# A nanobody against a bacterial MIP18 family-like protein

Target sequence: MSLPDDTAVLNALSEVIDPEMGVNIVDLGLIYGIERTERGLTVRMTMTSPACPMGAIIEEDVLAELHHLVPGAELAVELVWEPAWTPERMSDKARYILGWEGTA

Starting nanobody: EVQLVESGGGLVQAGGSLRLSCAASGFAVRDYPMTWYRQAPGKEREWVAAINLLGGTGYADSVKGRFTISRDNSKNTVYLQMNSLKPEDTAVYYCNVVYQPEGERPRFYWGQGTQVTVSS

Backbone model:
């Protein structure tokens, strides 16, 4: 089985929108890593807050996009909390969309 | 039904200017951040500019100082003023909104795009 590279995975994941922020999860900086096995992919990701009520919905959408990208692979999402997400992880685009002025 | 319609593209000489329009229906442009993207043949779609709810704007480095995004709430339209155009600006330009229909998850909504061709 030929697994897509990180760029292809991130492009697919950029279709997943955090419903509370209205910005896709890649631009929010929620993707911490992509791990490959012989049989599939695991996406390591976080949320903007541990109290985010939309976590299960976002995970569901991530798995759906991965399934579309690599049908038949073993696919998983691993929620991680270290390092804690901060607004500094957002892309410039996300910062402008959200009106975030940053720490500087 | 949410729709975005881009217009104003065309063929222009390097150094020239164009103004693109994005007419929105099904939502008020004042209520949502609005963005412009572009896509050249064989390349990935790339972000160009954004305007947020407070009227703040942001630009990709490749267009800063040459492009200006603006919004006219009375016409429900977003504009992209493109000055000092270069052949590398040649692309189909798309406007975009993230909108959440009642009872659904938020989605990207795209227009059909308008072609900009900058000749040397």
């Amino acid at each position: 089985m030929s697994l897509p590279d990180d760029t292809a995975v991130l492009n697919a994941l950029s279709e997943v929108i955090d419903p509370e922020m209205g910005v896709n999860i890649v631009d929010l900086g929620l993707i911490y890593g992509i791990e490959r096995t012989e049989r599939g992919l695991t996406v390591r990701m976080t949320m903007t807050s541990p109290a985010c009520p939309m976590g299960a919905i976002i995970e569901e959408d991530v798995l759906a996009e991965l399934h579309h990208l690599v049908p038949g692979a073993e696919l998983a999402v691993e929620l991680v909390w270290e390092p804690a997400w901060t607004p500094e992880r957002m892309s410039d685009k996300a910062r402008y969309i959200l009106g975030w002025e940053g720490t500087a | 039904e949410v729709q975005l319609v881009e217009s104003g593209g065309g063929l222009v000489q390097a150094g020239g200017s164009l103004r693109l329009s994005c007419a929105a229906s099904g939502f008020a442009v004042r209520d949502y951040p609005m963005t412009w993207y572009r896509q050249a043949p064989g390349k990935e779609r790339e972000w160009v500019a954004a305007i947020n709810l407070l009227g703040g704007t942001g630009y990709a480095d490749s267009v800063k100082g040459r492009f200006t995004i603006s919004r006219d709430n009375s016409k429900n339209t977003v504009y992209l003023q493109m000055n000092s155009l270069k052949p590398e600006d040649t692309a189909v330009y798309y406007c975009n909104v993230v909108y959440q229909p009642e009872g659904e998850r938020p989605r990207f909504y795209w227009g059909q795009g308008t072609q900009v061709t900058v000749s040397s």

The target is a bacterial MIP18 family-like domain-containing protein, and the binder is a 120-residue nanobody. Numbering runs sequentially along each chain, without an antibody scheme. All structures and binding effects here come from prediction, not from measurements at the bench.

On one side of the site, the binder's CDR3 loop lies against target I17 and P19 and reaches the acidic pair E60 and D61. On the other, CDR1, CDR2 and the binder's framework residues Y37 and W47 meet a target helix carrying K93, Y96 and I97.

## CDR3 and CDR1

The starting design is the current lead, and the first mutant carries F108P. Binder F108, in CDR3, rests against target E15, I17 and N24. According to the structural model, the replacement decreases binding. No reliable pose emerges, so the cause could be either the missing ring or proline's constraint on the backbone.

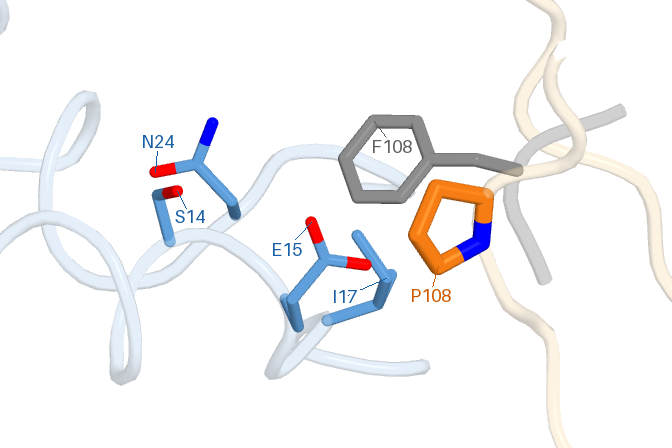
Binder F108P near target S14, E15, I17 and N24, with the old side chain in gray, the new one in orange and target residues in blue. In every panel, a dashed line is a polar contact in that particular model; the text goes by what most predictions agree on, which may be fewer bonds.

R105L changes the CDR3 arginine that lies against target I57 and D61 and forms salt bridges with E60 and D61. As a result, a great deal of predicted affinity is lost, and the binder's placement becomes uncertain. Leucine can offer hydrophobic contact, but probably cannot make up for a positive charge beside the acidic pair.

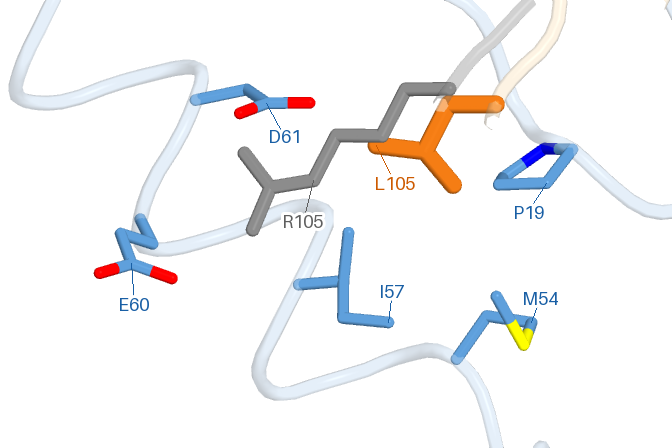
Binder R105L with target P19, M54, I57, E60 and D61.

P33Y replaces a CDR1 proline that sits against target I97. This mutant's computed affinity is far lower than the current lead's. Its contacts cannot be assigned with confidence, but tyrosine may fit poorly where a compact ring shapes the loop.

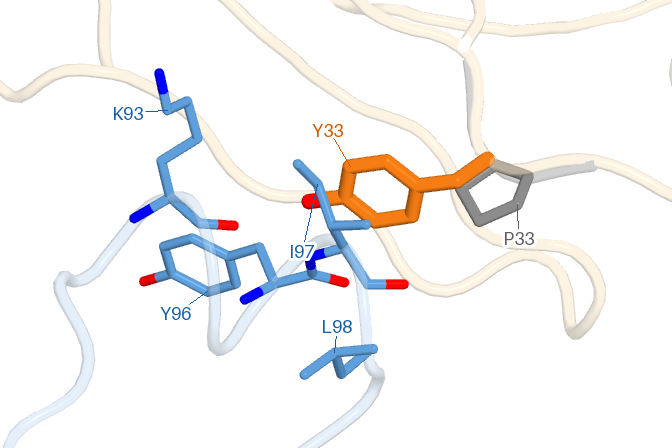
Binder P33Y, laid onto the earlier design's pose, with target K93, Y96, I97 and L98.

The next mutant pairs Y32H in CDR1 with P101Y in CDR3. Neither original residue keeps a steady contact with the target. Relative to the current lead, predicted affinity increases, and both replacements are carried forward. The new residues make no steady contact either, and binder V98 loses its packing against target G22, so the contacts do not explain the gain. An effect on loop shape is possible, though neither replacement can be credited alone.

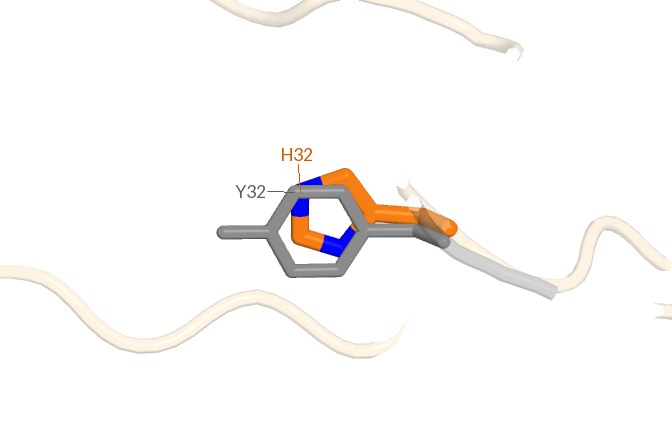
Binder Y32H, with no target residue close enough to draw.

P33I returns to the proline beside target I97. In silico, affinity declines sharply relative to the current lead, and there is no dependable pose. Since both an aromatic and a branched aliphatic side chain fare badly, the position probably depends on proline's small size or fixed backbone.

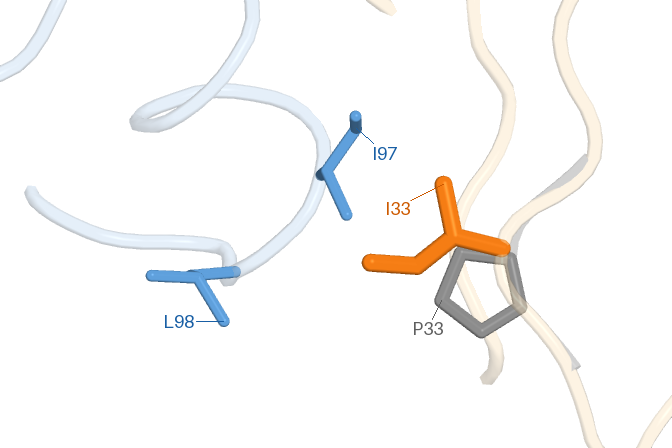
Binder P33I, laid onto the earlier design's pose, with target I97 and L98.

## The CDR2 edge and position 108

G56N, at a CDR2 glycine with no lasting target contact, comes together with F108P, which removes the ring lying against target E15, I17 and N24. The model predicts that the pair greatly decreases binding, and it cannot place the binder confidently. Both replacements restrict the backbone, so either could contribute.

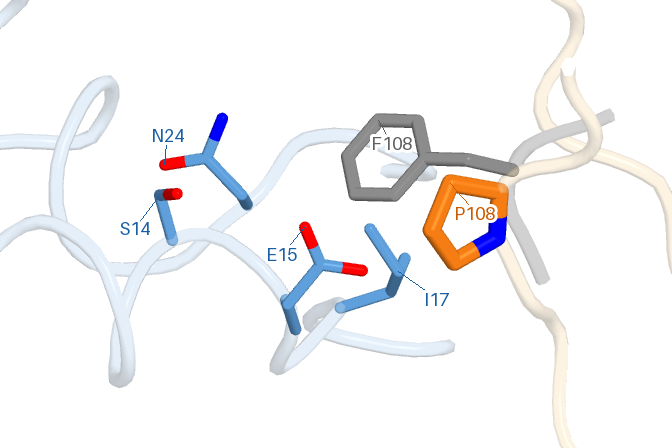
Binder F108P, from the double mutant, with target S14, E15, I17 and N24.

F108P is then made alone on the current lead, replacing that same ring. Predicted affinity is again lost, though less than with the pair, which suggests that G56N adds a cost of its own. This time there is a pose to read: binder P108 still meets target I17, but no longer E15 or N24. The reduced packing may matter, as may proline's rigidity and lack of a backbone NH.

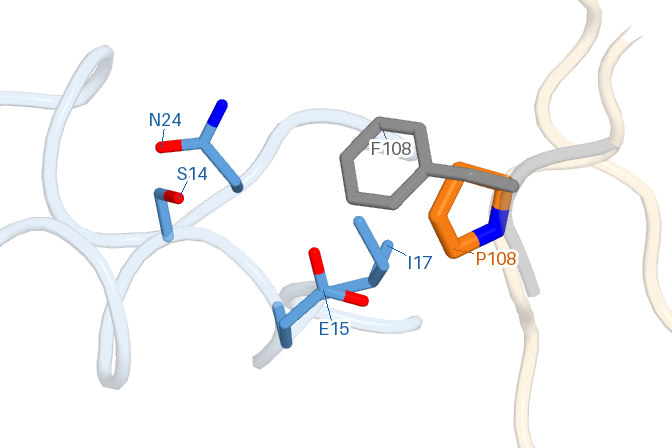
Binder F108P with target S14, E15, I17 and N24.

T57N alters a CDR2 residue that only grazes target Y96. The mutant's modelled affinity is similar to that of the current lead, which stays in place. Binder N57 brushes Y96 just as lightly, while binder V98 regains contact with target G22. Exchanging small polar side chains at this edge seems to matter little.

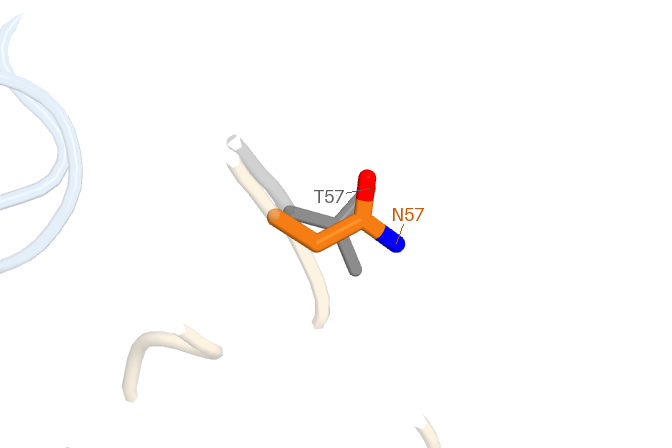
Binder T57N, with no target residue near enough to show.

## The CDR3 patch and its neighbouring loops

T35V and R105D come as a pair. Binder T35, in CDR1, touches target I97, while binder R105 lies against I57 and pairs with E60 and D61. With the current lead as reference, expected affinity decreases steeply, and no trustworthy pose remains. Aspartate probably repels the acidic pair, which fits the need for positive charge suggested by R105L, but the share due to T35V is unknown.

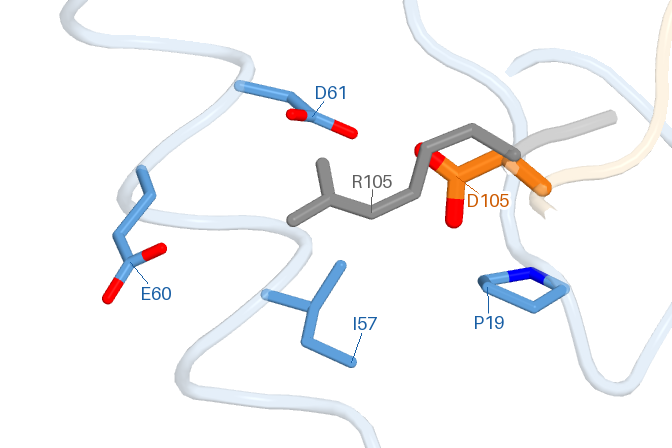
Binder R105D with target P19, I57, E60 and D61.

Another mutant combines Y59V and P106W. Binder Y59, in CDR2, skims target Y96, and binder P106, in CDR3, nestles against I17 and P19. In silico, affinity falls far below that of the current lead, leaving the binding geometry unresolved. Tryptophan may crowd the patch or reshape CDR3, although Y59V could also be responsible.

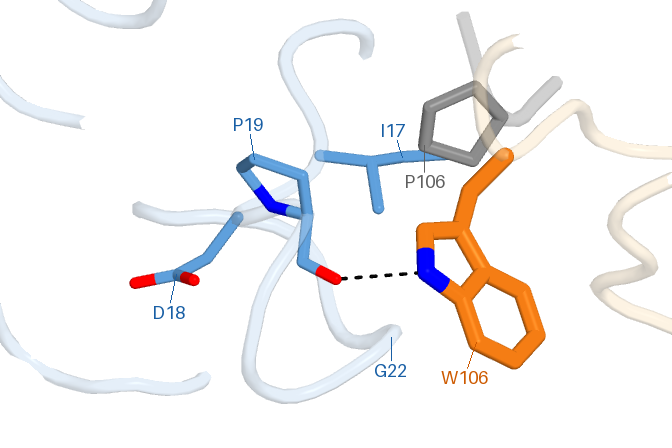
Binder P106W with target I17, D18, P19 and G22.

F108D puts a short acidic side chain in place of the ring that contacts target E15, I17 and N24. According to the structural model, it increases binding, and this mutant becomes the current lead. Binder D108 makes only glancing contact with I17, and binder V98 settles against target G22 again.

These contacts do not readily explain the gain, since the same V98 contact returns with T57N to no benefit. The result does recast F108P: the ring appears dispensable, so proline's effect on the backbone is the likelier problem there.

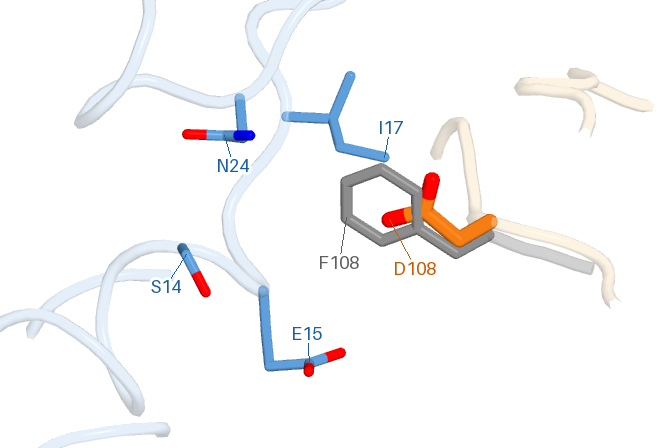
Binder F108D with target S14, E15, I17 and N24.

A28T changes a CDR1 alanine that has no consistent contact with the target. Predicted affinity is neither gained nor lost, and the current lead keeps its alanine. Threonine also stays out of the interface, which probably accounts for the neutral result.

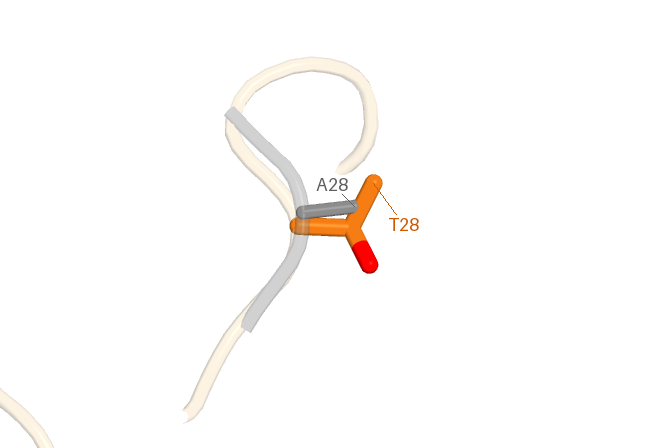
Binder A28T, with no target residue within drawing range.

## CDR2 and the helix carrying target Y96

A50V and N52W are made together in CDR2. Binder A50 lightly touches target I97, and binder N52 hydrogen-bonds to the backbone of target Y96. The mutant's computed affinity is much lower than the current lead's, with no convincing pose. Losing the hydrogen bond and adding bulk beside the helix are both plausible causes, and the two replacements cannot be separated.

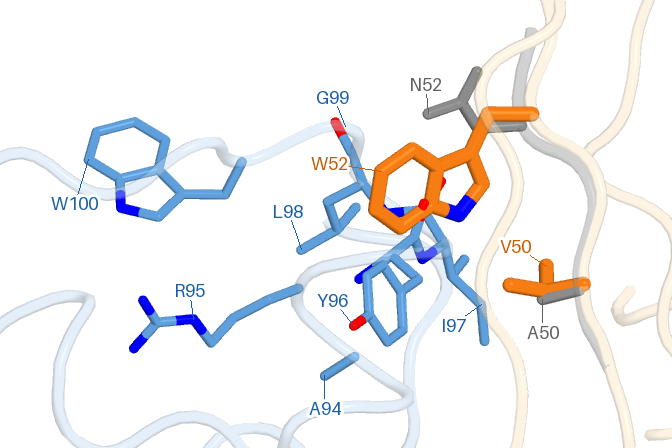
Binder N52W and A50V, laid onto the earlier design's pose, with target residues A94 through W100.

P106F changes only the CDR3 proline that rests on target I17 and P19. Against the current lead, modelled affinity decreases greatly, and the new contacts are uncertain. Along with the mutant containing P106W, this suggests that a large aromatic ring cannot reproduce proline's close fit or the turn it gives the loop.

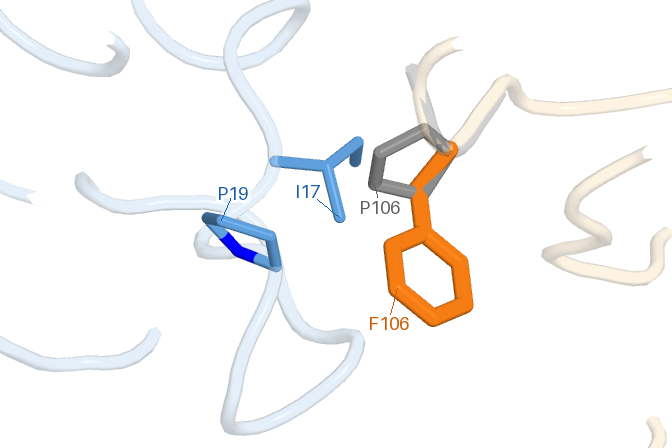
Binder P106F with target I17 and P19.

Back in CDR2, G58F replaces a glycine in marginal contact with target Y96. In silico, affinity declines heavily relative to the current lead. The model settles on no clear pose; there may be too little room for a ring, or the backbone may need glycine's flexibility.

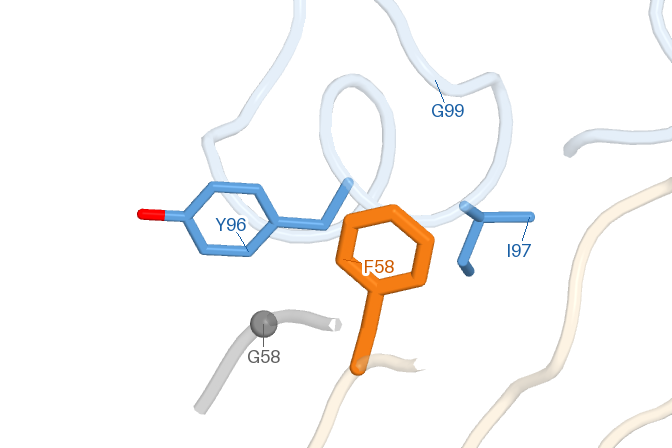
Binder G58F with target Y96, I97 and G99.

L54E exchanges a CDR2 leucine that has no steady target contact for glutamate. The structural model indicates that this increases binding, and the replacement joins the current lead. Binder E54 finds no steady partner either, so direct contacts offer no explanation. A charged side chain may suit this spot better than a hydrophobic one, or act through longer-range electrostatics.

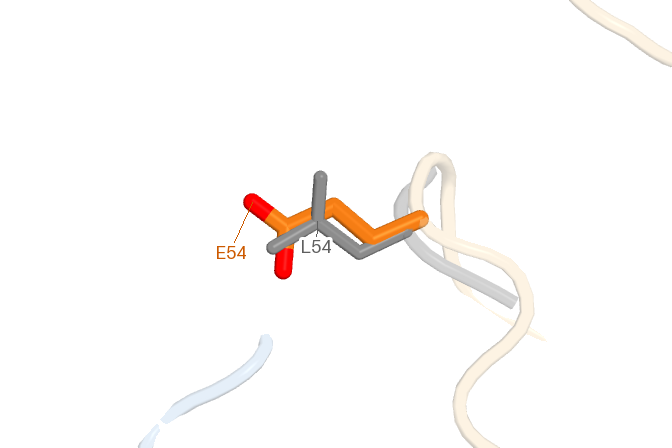
Binder L54E, with no target residue close enough to appear.

## The whole interface

The best design overall carries Y32H, L54E, P101Y and F108D. It is predicted to bind far better than the start, with moderate confidence in the modelled interface.

Final nanobody: EVQLVESGGGLVQAGGSLRLSCAASGFAVRDHPMTWYRQAPGKEREWVAAINLEGGTGYADSVKGRFTISRDNSKNTVYLQMNSLKPEDTAVYYCNVVYQYEGERPRDYWGQGTQVTVSS

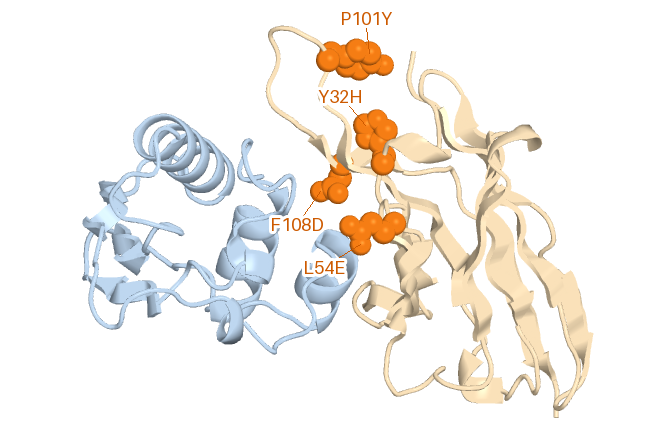
The final complex, with the target in pale blue, the binder in pale orange and side chains that differ from the start as orange spheres.

Most starting contacts persist in this complex. In addition, binder E44 in the framework hydrogen-bonds to target N11, and binder N52 leans against target I97. Binder D108 ends up close to the like-charged target E15, a normally unfavorable arrangement that makes its predicted benefit harder to explain.

For this target, the predictions favor a CDR3 with a positively charged arginine at 105 facing target E60 and D61, a proline at 106 against target I17 and P19, and a non-proline residue at 108, where aspartate does best of those tried. Along the target helix, they favor keeping binder P33 against I97. The best design also retains binder T35 and the hydrogen-bonding N52, which are changed only in pairs, along with Y37, W47 and V98, whose contacts are never tested by replacement.

The predictions argue against removing the charge at binder position 105, putting proline at 108, or adding bulk at 33, 58, 106 or the 50 and 52 pair. The modelled gains come from residues that end up with little or no direct target contact, while the close-fitting core stays intact.